The target is the lasso peptide biosynthesis B2 protein from Paenibacillus, possibly just one domain of it.

Target sequence: MTLEMPPEIFVMQKGTPMLQLIYALFLLREKKMNEVIEYSLKHKRLNPNLKKFINVTKKMLSVSNNSLINRHLELGCLKRSQILFYLACRYGVCVTLKVGFWHYYDSHNRKVLSGHAWVELDGEPYFESQSIKKYKVSFEAKN

Starting nanobody binder, numbered sequentially rather than by an antibody scheme: QVQLQESGGGLVQPGGSLRLSCAASGTIFEFSILGWYRQAPGKERELVASITPGGLTRYAESVEGRFTISRDNVKNTLYLQMNSLKPEDTAMYYCRDKVYQSWGQGTQVTVSS

The two are predicted to dock like this:
Amino acid sequence: MTLEMPPEIFVMQKGTPMLQLIYALFLLREKKMNEVIEYSLKHKRLNPNLKKFINVTKKMLSVSNNSLINRHLELGCLKRSQILFYLACRYGVCVTLKVGFWHYYDSHNRKVLSGHAWVELDGEPYFESQSIKKYKVSFEAKN
Amino acid sequence: QVQLQESGGGLVQPGGSLRLSCAASGTIFEFSILGWYRQAPGKERELVASITPGGLTRYAESVEGRFTISRDNVKNTLYLQMNSLKPEDTAMYYCRDKVYQSWGQGTQVTVSS
Repeated sequence: MTLEMPPEIFVMQKGTPMLQLIYALFLLREKKMNEVIEYSLKHKRLNPNLKKFINVTKKMLSVSNNSLINRHLELGCLKRSQILFYLACRYGVCVTLKVGFWHYYDSHNRKVLSGHAWVELDGEPYFESQSIKKYKVSFEAKN
Repeated sequence: QVQLQESGGGLVQPGGSLRLSCAASGTIFEFSILGWYRQAPGKERELVASITPGGLTRYAESVEGRFTISRDNVKNTLYLQMNSLKPEDTAMYYCRDKVYQSWGQGTQVTVSS
């Protein structure tokens, strides 16, 4: 350990779930997917802590369900998946981030692509409320 | 400490029904990925059904349409409703928390005339 603890490590070890969520949102706010993955893998692991991972995840879902707070945070599936991947790396939880697409033809016979991002834990989609079977995976990252 | 305790197994005739229960403690149950597995003598343990926190379910082909997995987050209990039972369903049935990577002790289901 250096003579001083970096702010990120301090927050992730000692902060409340809300502070940890806000810090992750701030840290990742301008990063593209590849940058999120590289950054997360570089600082992969503190002491493994499944409980902290679950508790921050609970806070994220609670915030997503609050319409007033959600207006300011704009937690879509992509940002949510990035935060989950980052937190999994920091707390030593094995996950896979996936991005997939499926297509259909609209009423004017135009091809429409629909994208989705999610995280899998032990081969199962985590915190997804709808089936992800229709998506063809185009990108994945494991930690 | 995570603890998983199965119950509800027994002897039943072909075509009958059983409901398995798995009581859980020591986990944040509502955020667990939960599953039922089974192992017949001389065979490998296989997935029967799983359920995610979001409510997504998955079933082995051999049981789809006959078995239903469900969870009660208030009682911290996982269920498996087993209908139209067949002799090939005879096995030891295990509850698993896939997030905490924990197993129950198992409950025997025997389907025999």

All structures and outcomes here are predicted by computation, and none has been checked by experiment.

The binder's Tyr100, in CDR3, rests against Leu50 and Ile54 on a target helix. What does p.Tyr100Phe do?

Computed binding goes down, so the starting design remains the parent, the design on which the next variant is built. Phenylalanine touches the same two residues, leaving the drop unexplained by the contacts, though the hydroxyl seems to matter.

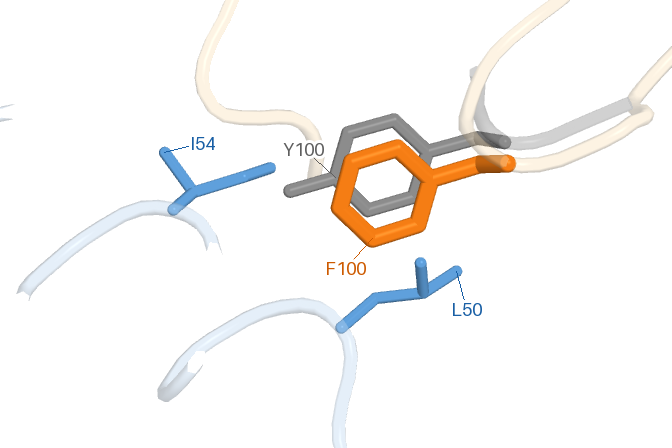
The p.Tyr100Phe swap beside target Leu50 and Ile54, with the old side chain gray, the new one orange and target residues blue. Dashes in these pictures mark polar contacts in a single prediction; the text goes by what most predictions agree on, which may be fewer bonds.

Also in CDR3, the binder's Arg96 only grazes the target's Asp122. How does p.Arg96Lys compare?

This swap raises computed binding and is carried forward. Lys96 forms a salt bridge with Asp122, and the binder's Gln101 gains a hydrogen bond to the same residue, although the bridge from binder Glu30 to target Lys58 disappears. The shorter lysine probably places its positive charge better for this aspartate.

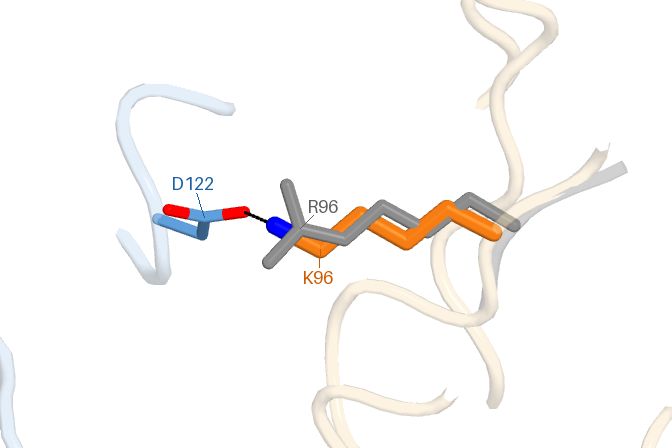
The p.Arg96Lys swap near target Asp122.

With the binder's Lys96 now paired with target Asp122, what follows from p.Lys96Thr?

Down goes computed binding, and lysine stays. Thr96 has no lasting contact with the target, and the binder's Gln101 loses its hydrogen bond. Binder Lys98 picks up a salt bridge to Asp122, but apparently cannot make up for a short, neutral residue at 96.

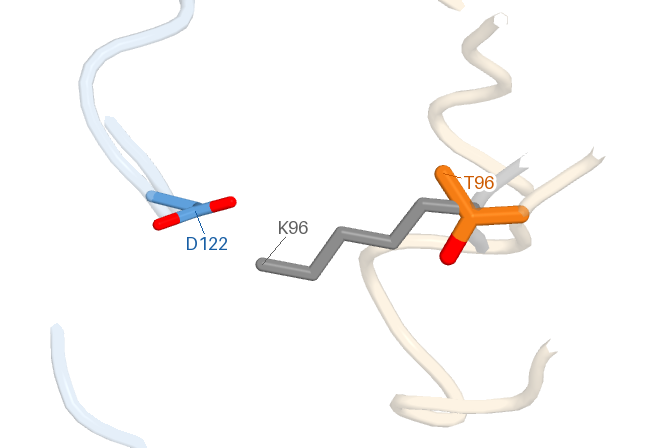
The p.Lys96Thr swap near target Asp122.

In CDR1, the binder's Phe31 lies against target Ile54, Lys58, Leu61 and Phe127, and its backbone hydrogen-bonds to Tyr126. What is the effect of p.Phe31Trp?

Computed binding hardly moves, and the parent keeps phenylalanine. Trp31 retains all those contacts except the one with Phe127. This largely hydrophobic patch seems to accept a bigger aromatic ring without rewarding it.

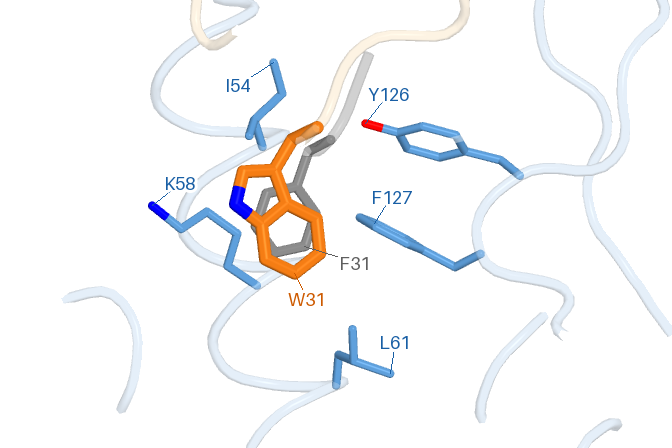
The p.Phe31Trp swap among target Ile54, Lys58, Leu61, Tyr126 and Phe127.

Pro53, in the binder's CDR2, leans on the target's Tyr126. How does the p.Pro53Gln variant fare?

It becomes the parent, because computed binding goes up. Gln53 touches both Tyr126 and Phe127 and hydrogen-bonds to the Phe127 backbone. Elsewhere, binder Thr52 meets target Pro125, while binder Phe31 gains target Thr57 but loses its backbone hydrogen bond. A longer side chain with a polar tip plausibly suits a loop offering both aromatic rings and exposed backbone.

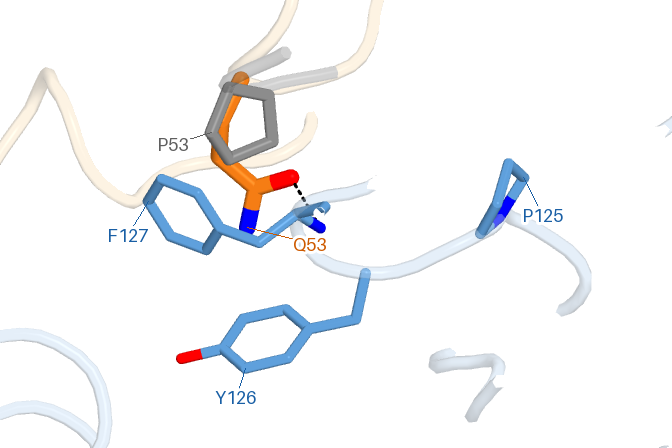
The p.Pro53Gln swap beside target Pro125, Tyr126 and Phe127.

The binder's Val99, in CDR3, makes a hydrophobic contact with target Leu50. What happens with p.Val99Pro?

Computed binding falls sharply, and valine is retained. The variant cannot be placed on the target with confidence, so there are no new contacts to interpret. Proline restricts the backbone and lacks an amide hydrogen, which may distort CDR3.

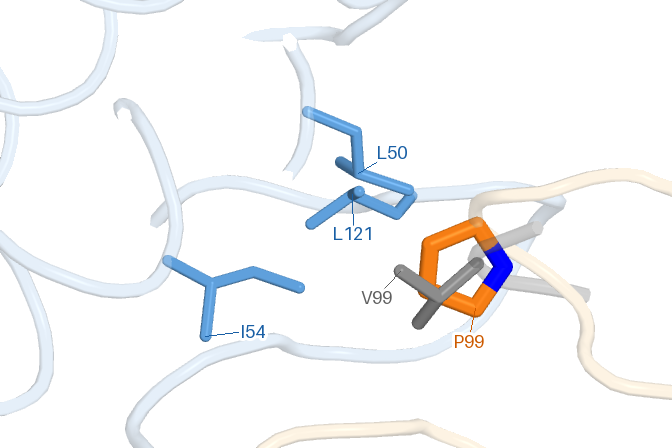
The p.Val99Pro swap, with target Leu50, Ile54 and Leu121.

In CDR2, the binder's Thr52 sits against target Pro125. Where does p.Thr52Gly leave the design?

Computed binding goes down, so the swap is dropped. Gly52 makes no stable target contact, and binder Phe31 loses target Thr57, though binder Val99 gains target Ile54. Removing the side chain likely costs the fit against the proline ring and may loosen CDR2.

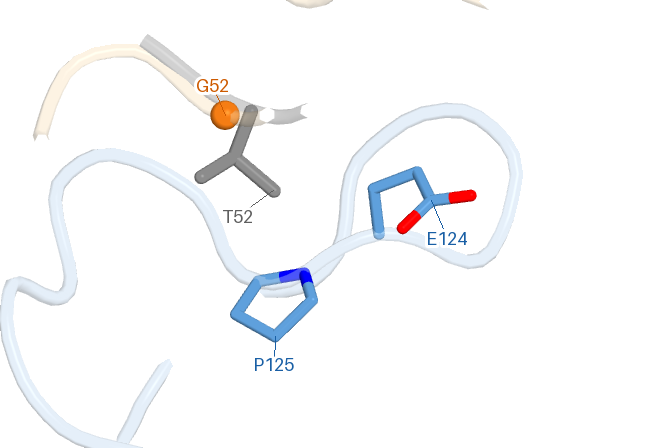
The p.Thr52Gly swap near target Glu124 and Pro125.

Glu30, in the binder's CDR1, just brushes target Phe127 in this parent. What comes of p.Glu30Met?

The result is a steep drop in computed binding, with no reliable model of the bound variant, and glutamate stays. So faint a contact does not explain the loss. The negative charge may help near the target's Lys58, its partner in the starting design, but that is conjecture.

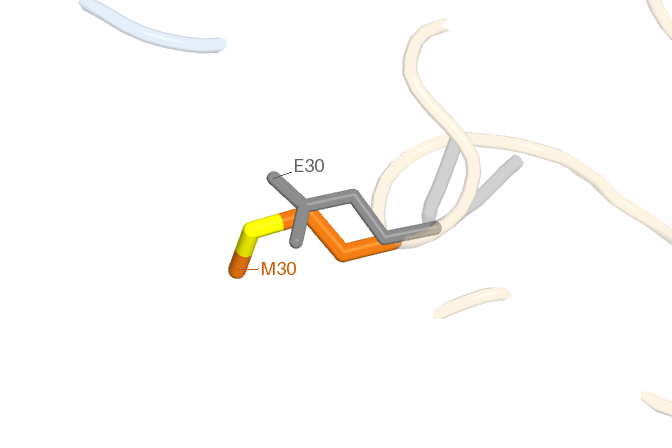
The p.Glu30Met swap, with no target residue close enough to be drawn.

The binder's Gly54, in CDR2, makes only a glancing contact with target Glu128. How does p.Gly54Ser turn out?

Computed binding goes up, making this variant the parent. Ser54 forms a hydrogen bond to the backbone of Glu128. The gain probably comes from engaging a stretch of target loop that glycine, with no side chain, leaves largely unused.

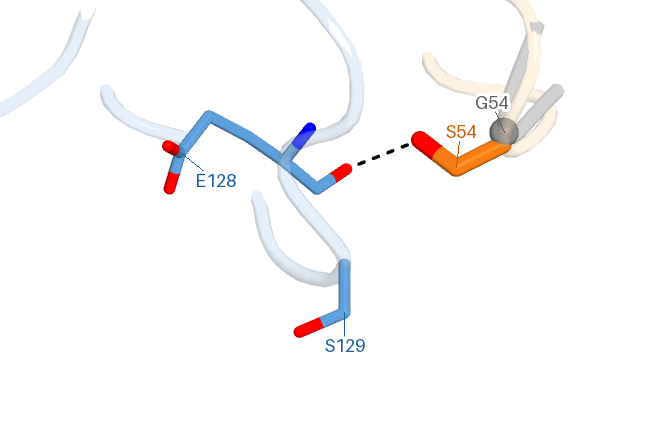
The p.Gly54Ser swap beside target Glu128 and Ser129.

Further along CDR2, the binder's Thr57 scarcely reaches target Lys133. What does p.Thr57Ser mean for the design?

Computed binding holds about level, and the parent is unchanged. Ser57 has no persistent contact with the target. At the edge of the interface, threonine's extra methyl group appears to contribute little.

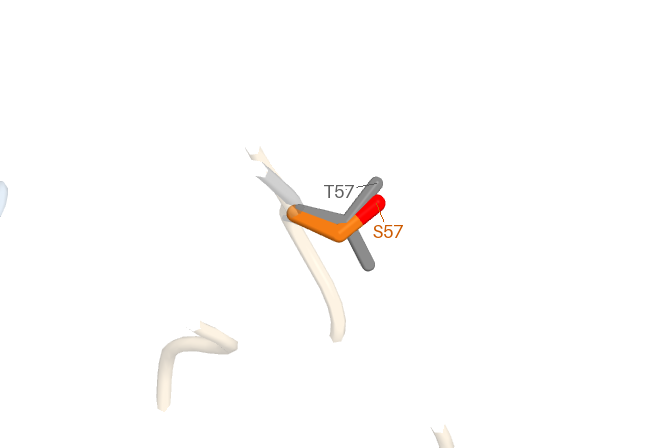
The p.Thr57Ser swap, with no target residue near enough to be drawn.

Its neighbor in the binder, Leu56, lies along target Glu128, Gln130 and Ser131. What about p.Leu56Ser?

Computed binding goes down a long way, so leucine remains. Ser56 holds none of those contacts. Although the three target residues are polar, their backbone and side-chain carbons offer a surface that leucine can cover and serine is probably too small to reach.

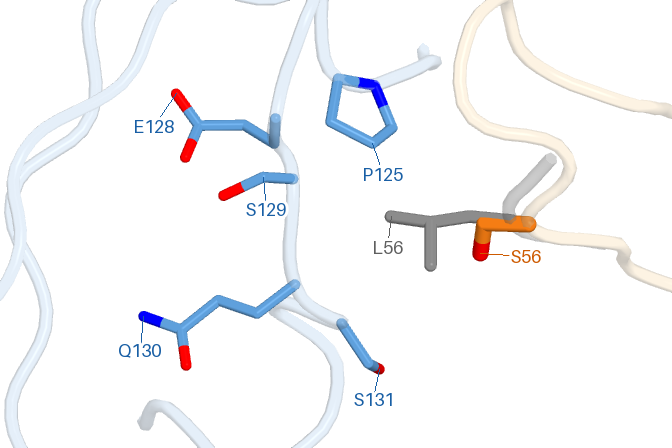
The p.Leu56Ser swap beside target Pro125 and the Glu128 to Ser131 stretch.

The binder's Ser50, in CDR2, hydrogen-bonds to target Glu124. What is the outcome of p.Ser50Thr?

There is little change in computed binding, and serine is kept. Thr50 preserves the hydrogen bond and adds packing against Glu124, while the binder's Lys98 loses its salt bridge to that glutamate. The gain and loss may roughly cancel.

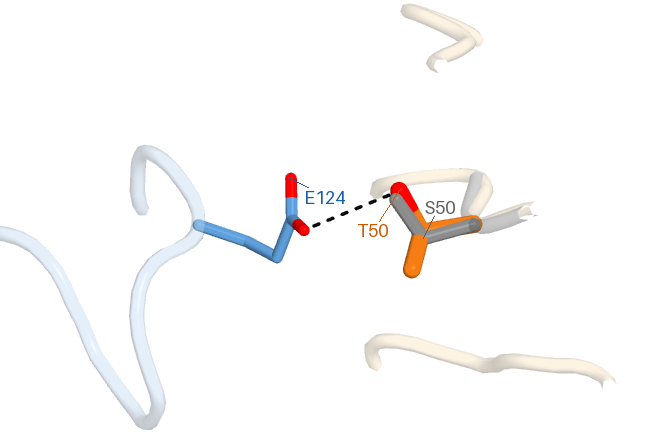
The p.Ser50Thr swap next to target Glu124.

The binder's Ser54 is hydrogen-bonded to the backbone of target Glu128. How does p.Ser54Phe perform?

Up goes computed binding, and the swap passes into the parent. Phe54 gives up the hydrogen bond but nestles against target Leu61, Phe127, Glu128 and Ser129. Binder Ile28 gains target Ile54 and Lys58, and binder Glu30 regains its salt bridge to Lys58, while binder Gln53 loses its contacts with Phe127. Serine and phenylalanine both seem to use space that glycine leaves empty, with the ring likely doing more because it reaches hydrophobic residues on both helix and loop.

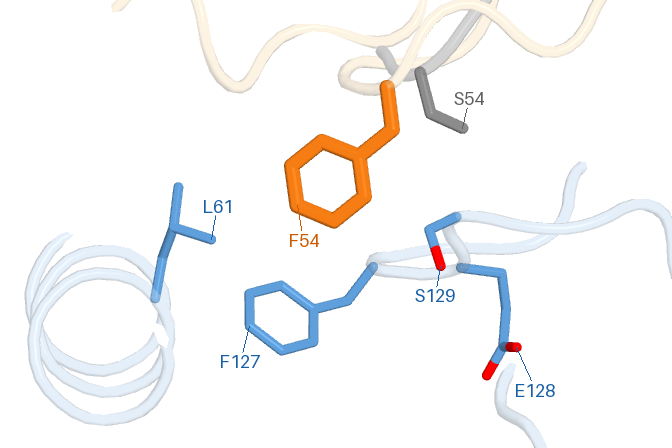
The p.Ser54Phe swap among target Leu61, Phe127, Glu128 and Ser129.

In this parent, binder Ser50 still hydrogen-bonds to target Glu124. What does p.Ser50Val bring?

Computed binding stays much the same, and so serine remains. Val50 rests against Glu124 without a hydrogen bond. Binder Lys98 loses its bridge to Glu124 and binder Ile28 loses target Lys58, while binder Gln53 recovers its bond to the backbone of target Phe127. With serine, threonine and valine performing alike, the hydroxyl here looks dispensable.

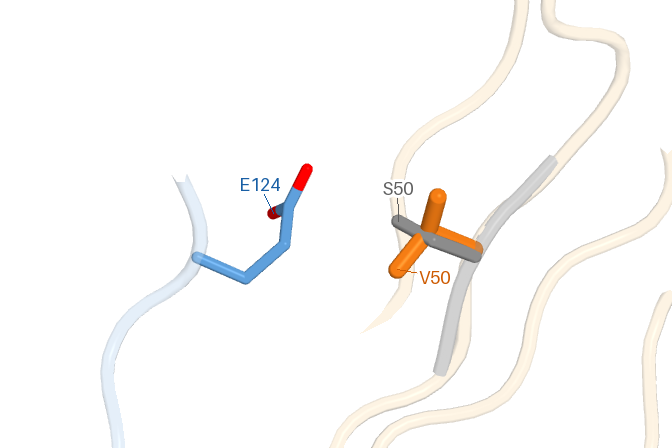
The p.Ser50Val swap next to target Glu124.

The binder's Phe31 now touches target Ile54, Thr57, Lys58, Leu61 and Phe127. What results from p.Phe31Lys?

Computed binding plunges, and the parent stands. Of those partners, Lys31 keeps only Lys58 and Phe127. Binder Ile28 and Glu30 both let go of target Lys58, and binder Gln53 shifts from target Tyr126 to Phe127. Unlike either aromatic ring, lysine probably covers this hydrophobic patch poorly, and it brings a positive charge close to another.

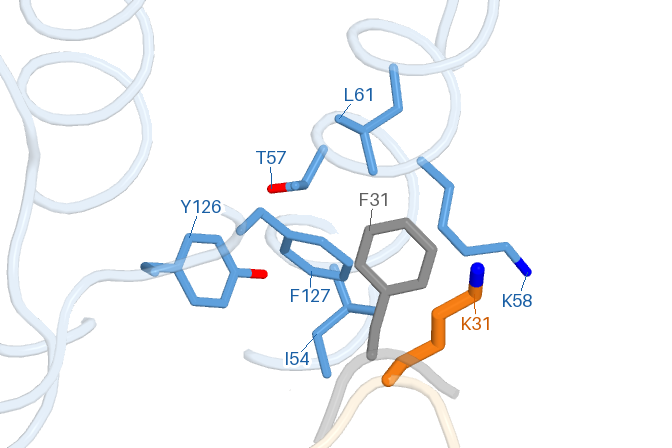
The p.Phe31Lys swap among target Ile54, Thr57, Lys58, Leu61, Tyr126 and Phe127.

The best design overall is the p.Ser54Phe variant, which differs from the start by p.Pro53Gln, p.Gly54Phe and p.Arg96Lys. Its computed binding is far higher than that of the starting design, and its interface is predicted with confidence.

Final sequence: QVQLQESGGGLVQPGGSLRLSCAASGTIFEFSILGWYRQAPGKERELVASITQFGLTRYAESVEGRFTISRDNVKNTLYLQMNSLKPEDTAMYYCKDKVYQSWGQGTQVTVSS

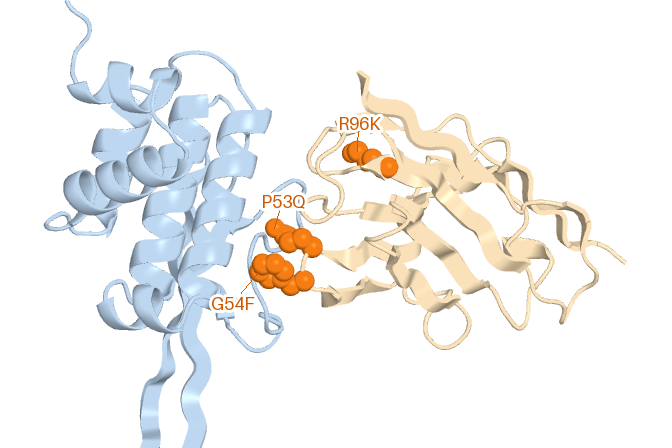
The whole final complex, with the target pale blue, the binder pale orange and the side chains that differ from the start shown as orange spheres.

For this target, the predictions favor a binder that covers the helical surface from Leu50 to Leu61 while gripping the loop from Leu121 to Ser131. Aromatic rings at binder positions 31 and 54 span the two, each reaching target Leu61 and Phe127. Binder Val99 and Tyr100 cover target Leu50 and Ile54, with tyrosine preferred to phenylalanine. Along the loop, the predictions favor the binder's Thr52 against Pro125, Gln53 against Tyr126, and the bulk of Leu56 against Glu128, Gln130 and Ser131.

The target's acidic residues are met by positive charges: binder Lys96 pairs with Asp122, outdoing both arginine and threonine, while binder Arg58 and Lys98, neither of which is varied here, pair with Glu124. Binder Glu30, opposite target Lys58, is worth keeping. Binder positions 50 and 57 tolerate the small substitutions tried. The predictions argue against lysine at binder position 31, methionine at 30, proline at 99, and trimming the side chains at 52 or 56.